# Reading a nanobody interface on YjbR, mutation by mutation

The surface this nanobody covers on YjbR, a protein from Intrasporangiaceae, spans an N-terminal helical stretch, a neighboring strand rich in aromatic and aliphatic side chains, and nearby polar loops. All structures and outcomes here are model predictions, with no experimental testing behind them.

Target sequence: MAALDDLLPLGTGLERSYPVYVRGRLKFRVKQIVYVAFSLDEAVMGFAFPKEERTALVASEPHKFHMPSSSDLRFNWVHADLAALEPTEARELVVDAWRMVVPKKVSRAYDLAHPNGPG

Starting nanobody: QVQLQESGGGLVQPGGSLRLSCAASGSVSSISVMGWYRQAPGKQRELVAAILGNGRTVYADSVKGRFTISRDNAKNTVYLQMNSLKPEDTAVYYCTATTESSEGAYWGQGTQVTVSS

Predicted starting complex, target first:
């Protein structure tokens, strides 16, 4: 199943993306925008996701995805249990979240270089 | 607020070894992640390796088993030991560091590594 080590190469290597700790929790950011965040025990990944589609995602696979805390409901944000994901699935979620926070020319360049996705 | 100084690049034959060093200065207490990227002519910059403040490491698949990243937190210095070098490793290698308050990574000026017969 997926773990943080499956995602670190993406959070570190995607264009403009960098990992950083904020009060002990690992984040992937572009500029100051957090697009992925991990819980302290690394079991839960929060990630950027359109809030208009979030309820449907959680309903379709409630063993994988969960609504964020009440304070985060206003943001484009959703949670996943990493152990419930396959590594390839988790990597695709990270790349999709990153696409939301970079210009289209950056994400398009990635897509051209990776026609079969992050792997 | 963070300055990075790389050293250790050079010319080496295939199969050889090099050790890169990068010393950080300035606001170093806020550094949480340090790493190395490389860029070959005509190619996009790519991750080589990174080391997190807790010692966890990340490697590109192309360098796994050949390169080792390490960090001396007391010196705010990161090292990249590069063994079994191949012509494909030829690139400018850049040191990076991240902080909570930055809007991206800080970058060094780069050091050239050339692997050629």
């Amino acid at each position: 199943m997926a773990a943080l080590d499956d995602l670190l190469p993406l959070g570190t290597g995607l264009e403009r993306s960098y990992p950083v700790y904020v009060r002990g929790r690992l984040k992937f950011r572009v500029k100051q925008i957090v697009y992925v965040a991990f819980s302290l025990d690394e079991a839960v990944m929060g990630f950027a996701f359109p809030k208009e589609e979030r309820t449907a995602l959680v309903a379709s696979e409630p063993h994988k995805f969960h609504m964020p805390s009440s304070s985060d409901l206003r943001f484009n944000w959703v949670h996943a249990d990493l152990a419930a994901l396959e590594p390839t699935e988790a990597r695709e979620l990270v790349v999709d979240a990153w696409r939301m926070v970079v210009p289209k020319k950056v994400s398009r360049a990635y897509d051209l270089a990776h026609p079969n996705g992050p792997g | 607020q963070v300055q990075l100084q790389e050293s250790g690049g050079g010319l080496v034959q295939p199969g050889g070894s090099l050790r890169l060093s990068c010393a950080a200065s300035g606001s170093v207490s806020s550094i949480s992640v340090m790493g190395w990227y490389r860029q070959a002519p005509g190619k996009q910059r790519e991750l080589v390796a990174a080391i997190l403040g807790n010692g966890r490491t990340v490697y590109a698949d192309s360098v796994k088993g050949r390169f080792t990243i390490s960090r001396d937190n007391a010196k705010n210095t990161v090292y990249l030991q590069m063994n079994s070098l191949k012509p494909e490793d030829t690139a400018v290698y850049y040191c990076t560091a991240t902080t909570e308050s930055s809007e991206g990574a800080y970058w060094g000026q780069g050091t050239q590594v050339t692997v050629s017969s």

Numbering runs sequentially along each chain, with no antibody scheme. At the start, the binder's CDR2 lies against target Leu4, Leu8 and Pro9, CDR1 meets Pro19 and Tyr21, and CDR3 reaches Tyr18, Arg29 and Gln32. Each variant is built on and compared with the reference, the best design up to that point.

## G53I+R56Y+E100W+S101K

In CDR2, Gly53 grazes target Tyr21, while Arg56 packs on Leu4 and Leu8 and forms salt bridges with Asp5 and Glu42. In CDR3, Glu100 touches target Val22 and Arg29, and Ser101 bonds to Gln32.

As a result of these mutations, predicted affinity drops sharply, and no reliable pose emerges. Losing the salt bridges is a plausible cause, though the changes cannot be separated.

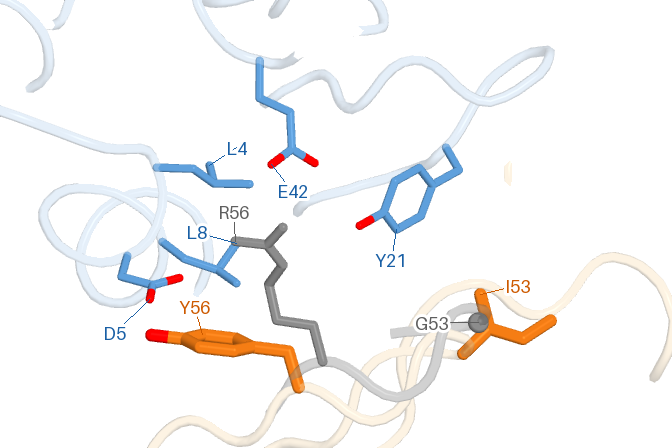
R56Y and G53I near target Asp5, Tyr21 and Glu42, with old side chains gray, new ones orange and target residues blue. Here and below, any dashes link polar atoms that lie close in one sampled model; a bond that most other predictions lack is treated as absent in the text.

## V58I

Val58 in CDR2 rests on target Leu8 and Pro9. For predicted binding, V58I is detrimental. Isoleucine touches the same residues, so the contacts do not explain the loss.

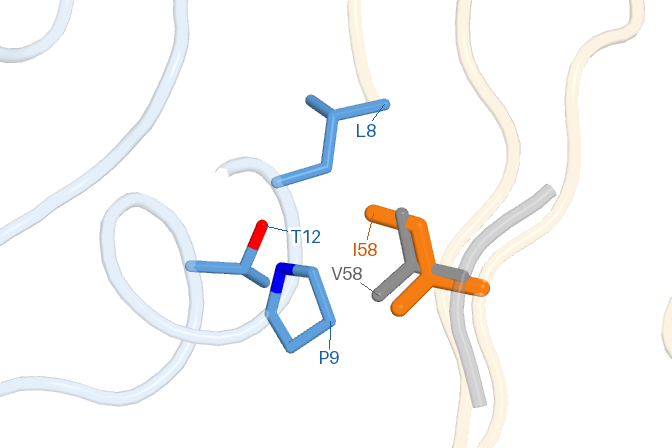
V58I beside target Leu8, Pro9 and Thr12.

## S102V

Ser102 in CDR3 hydrogen-bonds through its backbone to target Tyr18, Arg29 and Gln32. Computed binding for S102V is essentially unaltered, and the reference stays. Valine only brushes Tyr18 and Arg29, but a new backbone bond from binder Gly104 to Tyr18 may compensate.

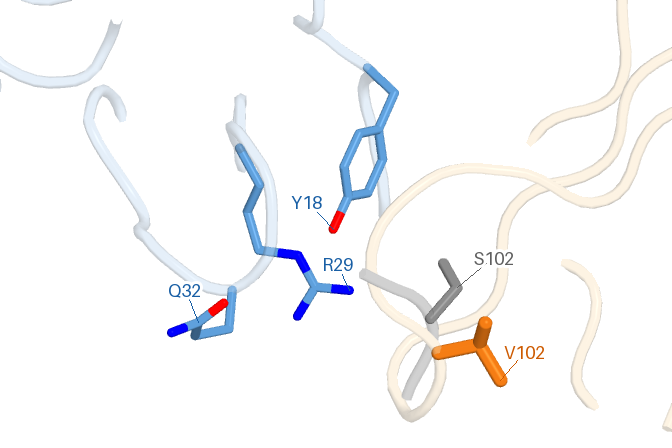
S102V with target Tyr18, Arg29 and Gln32.

## V33M

Val33 in CDR1 packs against target Pro19. With V33M, predicted affinity holds, and the mutation is not kept. Methionine covers the same proline, suggesting either hydrophobic side chain serves. Elsewhere, binder Asn54 gains packing on Tyr21 while Glu100 leaves Val22.

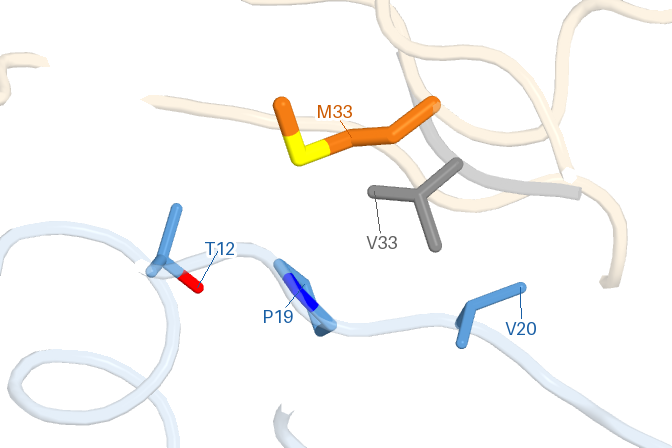
V33M near target Thr12, Pro19 and Val20.

## S32N+R56S

Ser32 in CDR1 packs on target Tyr21 and bonds to its backbone, and Arg56 pairs with Asp5 and Glu42. This combination is strongly detrimental to modelled binding, leaving no trustworthy pose. Serine lacks arginine's reach and charge, although Asn32 may share the blame.

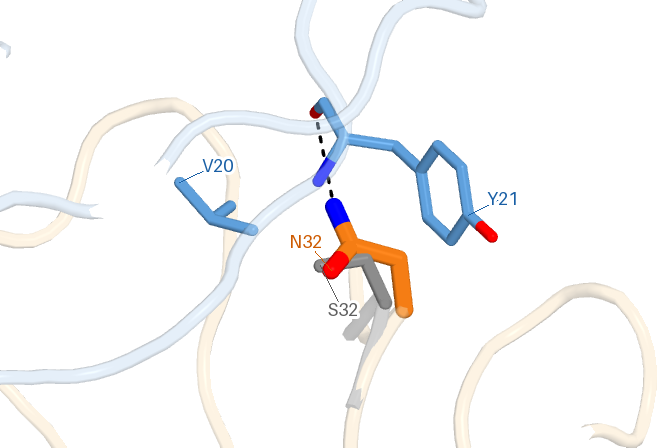
S32N beside target Val20 and Tyr21.

## S102G

Ser102 engages target Tyr18, Arg29 and Gln32 through its main chain. The computed result for S102G is tighter binding, making this the new reference. Glycine keeps those bonds, and its flexibility may let the loop form them with less strain.

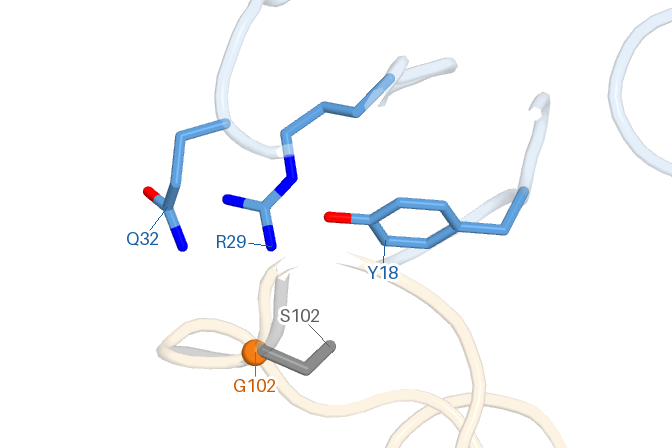
S102G with target Tyr18, Arg29 and Gln32.

## S32M+T99Q+E100L+E103F

Ser32 bonds to target Tyr21. In CDR3, the Thr99 and Glu100 backbones bond to target Arg29, Glu100 also meets Val22 and now forms a salt bridge with Arg23, and Glu103 lies on Lys31 and Gln32.

Predicted affinity falls steeply. Met32 reaches target Val20, but Gln99 and Phe103 find no stable partner and Leu100 makes only glancing contact. The set seems to trade polar bonds for little packing.

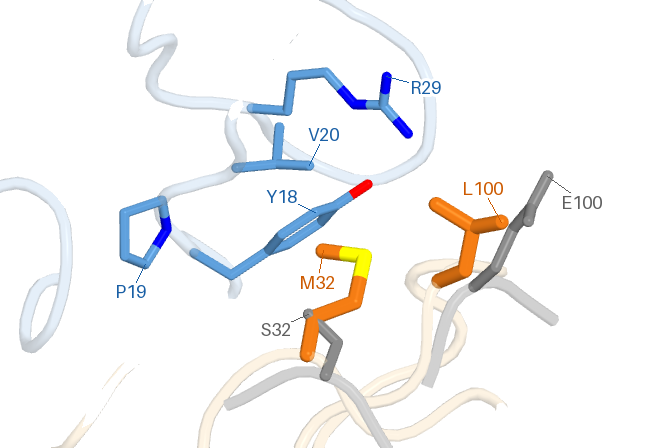
E100L and S32M near target Tyr18, Val20 and Arg29, with the old binder laid onto the new pose.

## S32G

The binder's Ser32 hydrogen-bonds to the backbone of target Tyr21. For predicted binding, S32G is highly detrimental. Glycine makes no lasting contact, so in this pose the serine's bond appears to matter.

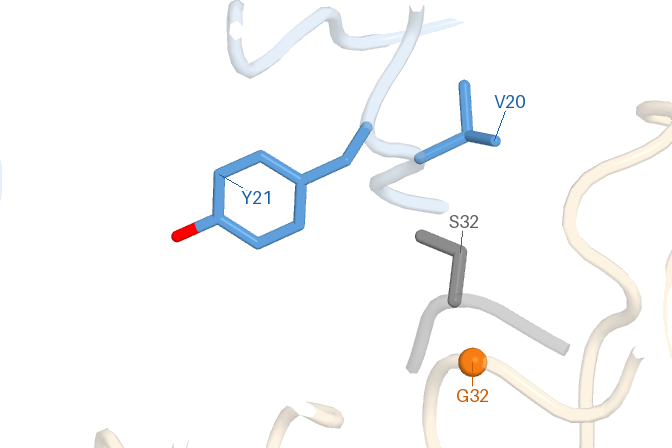
S32G beside target Val20 and Tyr21.

## V33L+R56Y+S101R+E103L

Val33 covers target Pro19, Arg56 pairs with Asp5 and Glu42, Ser101 bonds to Gln32, and Glu103 touches Lys31 and Gln32. Computed binding is far weaker, with no dependable pose. Tyrosine cannot replace arginine's salt bridges, but the other mutations could contribute too.

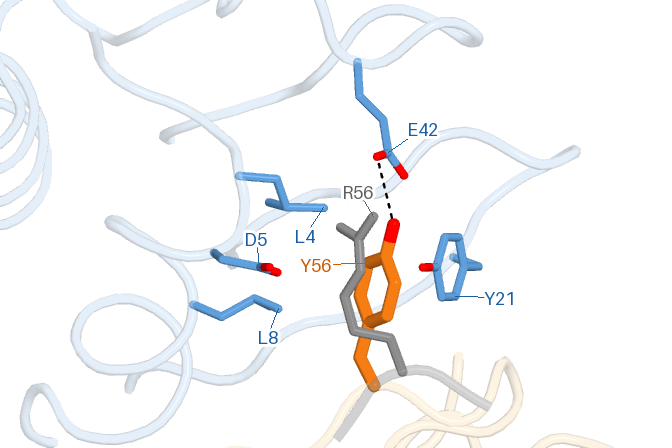
R56Y among target Leu4, Asp5, Leu8 and Glu42.

## S32A+R56Y+G102F+G104P

Ser32 bonds to target Tyr21 and Arg56 to the acidic pair. The CDR3 backbone bonds to target Tyr18 at Gly104, and to Tyr18, Arg29 and Gln32 at Gly102.

Modelled affinity decreases drastically, and the binder cannot be placed with confidence. Besides removing polar anchors, the set may distort CDR3, since proline restricts the backbone and has no amide hydrogen to donate.

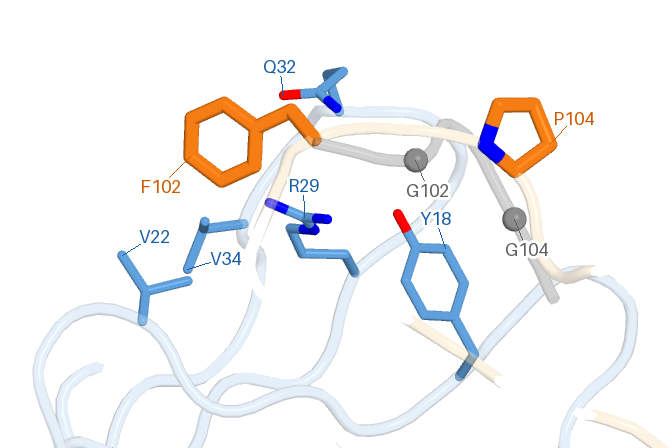
G102F and G104P near target Tyr18, Arg29 and Gln32, with the variant laid onto the earlier design's pose.

## T98I

Thr98 in CDR3 packs on target Tyr18 and Val20 and bonds to the Pro19 backbone. T98I is unfavorable for predicted binding. Isoleucine retains only the Tyr18 contact, probably because it is bulkier and has no hydroxyl to offer the strand.

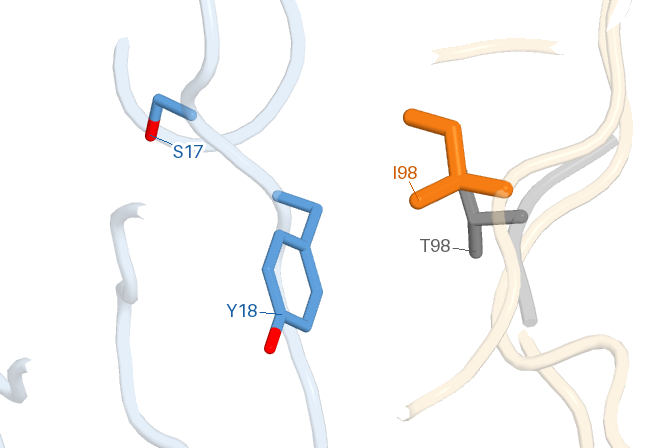
T98I beside target Ser17 and Tyr18, with the old binder laid onto the new pose.

## S32G+A105P

Ser32 bonds to target Tyr21, while Ala105 in CDR3 just reaches Tyr18. Computed binding for the pair is tighter, and it becomes the reference.

The pose shifts. Pro105 packs on target Tyr18, Val33 gains Tyr21, Val58 gains Thr12, and Gly102 forms a backbone-to-backbone bond with Tyr21. Binder Asn54 and Ser101 lose their hydrogen bonds, and Gly32 only skims Tyr21. Because S32G alone fares badly on the same reference, A105P makes the difference, perhaps by stiffening CDR3 and setting its ring against the tyrosine.

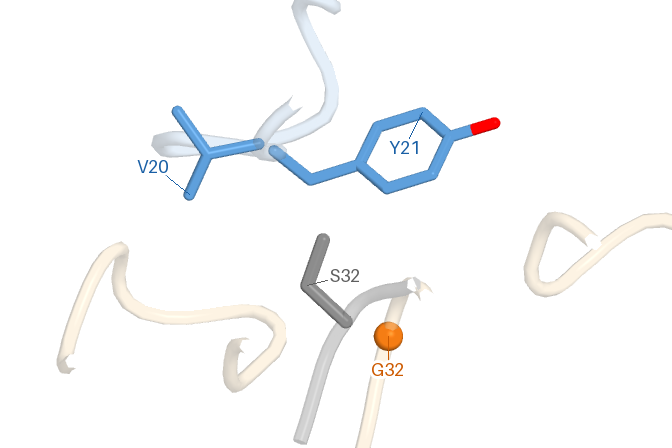
S32G with target Val20 and Tyr21.

## G102L

Gly102 now bonds through its backbone to target Tyr21 and Arg29. As a result of G102L, predicted affinity decreases. Leucine packs on target Gln32 instead, and binder Gly104 loses its bond to that residue. New bonds from Thr98 and Glu100 apparently fail to compensate. Valine is tolerated in the earlier pose, so the cost likely depends on loop geometry as well as size.

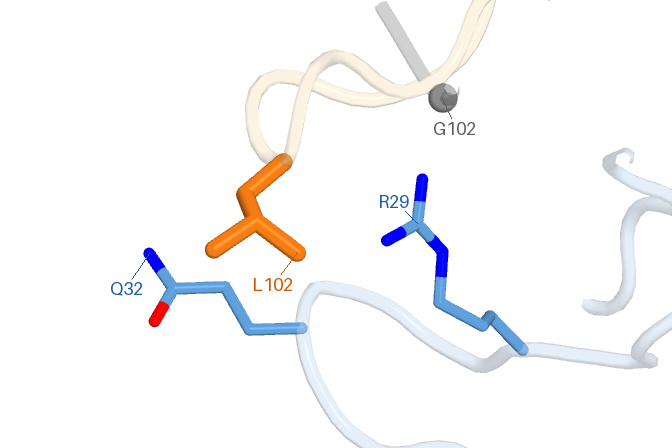
G102L near target Arg29 and Gln32, with the old binder laid onto the new pose.

## G32R+L52I+N54D+G104N

Gly32 and CDR2's Asn54 lightly touch target Tyr21, Leu52 packs on Leu8, Tyr21 and Leu26, and Gly104 bonds to Gln32. For predicted binding, the set is neutral, so it is not carried forward.

Arg32 packs on target Tyr21 and Asn104 bonds to Gln32. However, Ile52 misses Leu26, Asp54 brings a like charge near Glu42, and Gly102 loses its Tyr21 bond. Gains and losses may cancel.

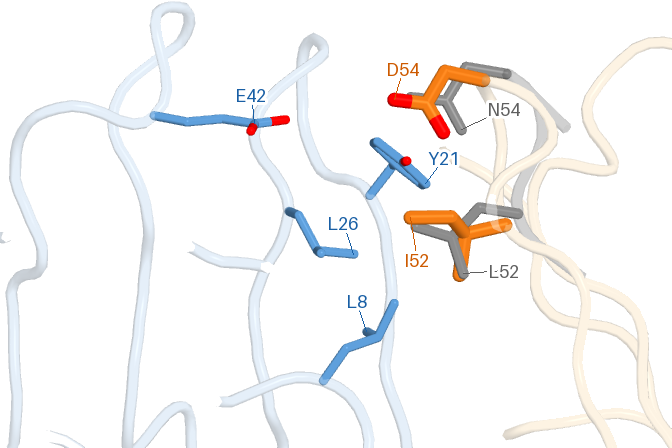
L52I and N54D with target Leu8, Tyr21, Leu26 and Glu42.

## M34F+G53I+V58I+E103R

Met34 in CDR1 and Glu103 have no stable target contact, Gly53 grazes target Tyr21, and Val58 packs on Leu8, Pro9 and Thr12. Computed binding is tighter, and all these mutations enter the reference.

The contacts explain little. Phe34 and Arg103 remain unengaged, Ile53 still only grazes Tyr21, and Ile58 gives up Thr12. Binder Thr98 regains its bond to target Pro19, hinting at an indirect effect on the loops. No single mutation can take credit, particularly as V58I alone is unfavorable in the starting design.

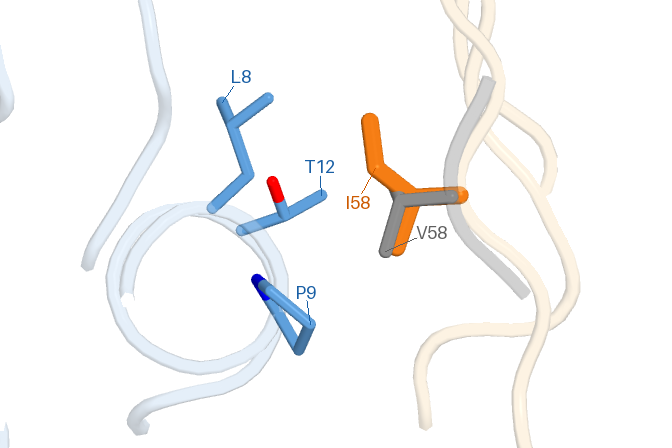
V58I against target Leu8, Pro9 and Thr12.

## G32S

The binder's Gly32 sits at the edge of target Tyr21. On restoring serine, predicted affinity declines. Ser32 packs on the tyrosine, but the bonds from Thr98 to target Pro19 and from Gly102 to Tyr21 disappear. The better residue here seems to depend on how CDR3 sits.

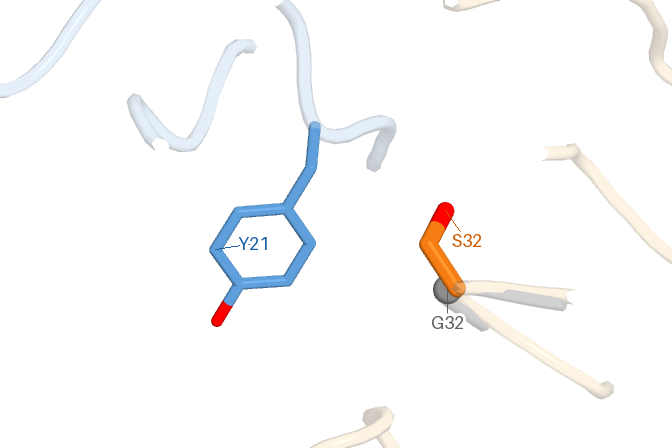
G32S beside target Tyr21.

## L52R+N54R

Leu52 packs on target Leu8 and Tyr21, while Asn54 hardly touches Tyr21. For modelled binding, this pair is severely detrimental.

Arg52 reaches target Leu4, Leu8, Asp5 and Glu42 and bonds to Tyr21, but Arg56 loses its leucine packing and Arg54 finds no steady partner. The arginines probably compete for a site that Arg56 already serves.

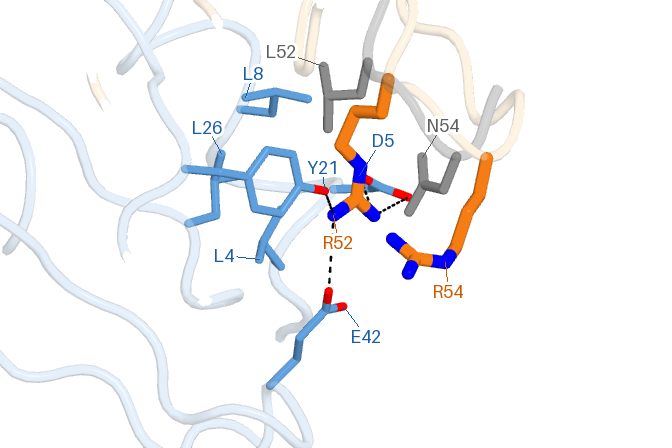
L52R and N54R near target Asp5, Leu8, Tyr21 and Glu42.

## I53V+R56E+I58F+T99R

Ile53 brushes target Tyr21, Arg56 spans Leu4, Leu8, Asp5 and Glu42, Ile58 covers Leu8 and Pro9, and Thr99 skims Val20 and Tyr21. Computed binding is much weaker, without a credible pose. Glu56 would face acidic residues, making repulsion a likely but unisolated cause.

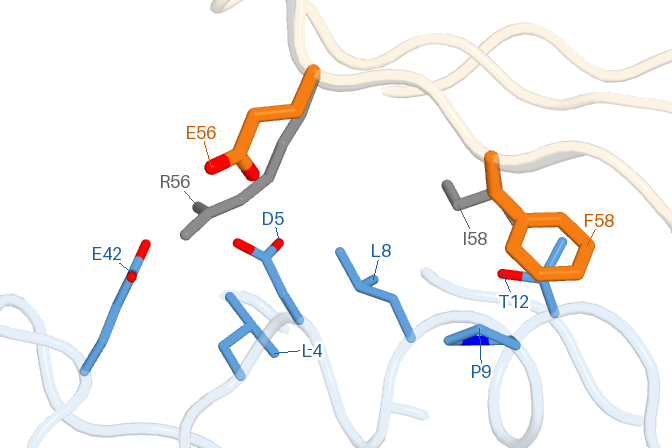
R56E and I58F near target Asp5, Leu8, Pro9 and Glu42, with the variant laid onto the earlier design's pose.

## What this surface asks of a binder

The best design overall carries S32G+M34F+G53I+V58I+S102G+E103R+A105P. It has a confidently modelled interface and is predicted to bind far better than the start.

Final nanobody: QVQLQESGGGLVQPGGSLRLSCAASGSVSSIGVFGWYRQAPGKQRELVAAILINGRTIYADSVKGRFTISRDNAKNTVYLQMNSLKPEDTAVYYCTATTESGRGPYWGQGTQVTVSS

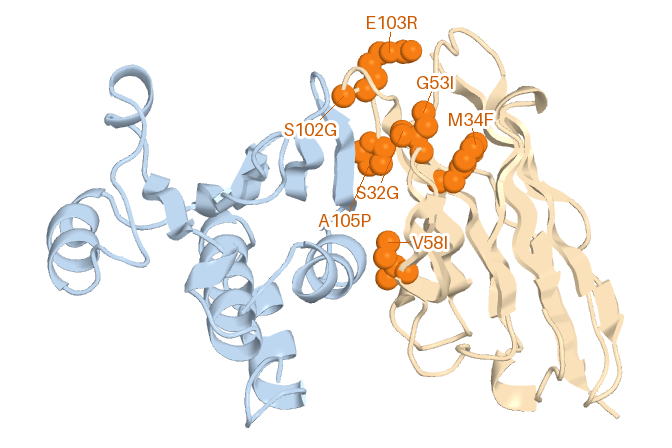
The final complex, with the target pale blue, the binder pale orange and side chains that differ from the start as orange spheres.

On the target's helical side, the predictions favor binder Arg56, whose aliphatic stem covers Leu4 and Leu8 while its charge meets Asp5 and Glu42. Every variant replacing it loses a reliable pose, though always alongside other mutations. Aliphatic residues at binder positions 52 and 58 cover target Leu8, Pro9 and Tyr21. Framework Tyr37 and Leu47, never varied, meet target Thr12 and Gly13.

Along the strand, they favor a hydrophobic residue at binder position 33 over target Pro19, Thr98 bonding to that proline's backbone, and Pro105 against Tyr18. Gly102 and Gly104 bring the CDR3 backbone to target Tyr21, Arg29 and Gln32. Glycine is preferred over serine at binder position 32 only in the shifted pose that accompanies Pro105.

The predictions argue against removing or reversing the charge at 56, crowding it with more arginines, giving up the hydroxyl at 98, or placing a large side chain at 102.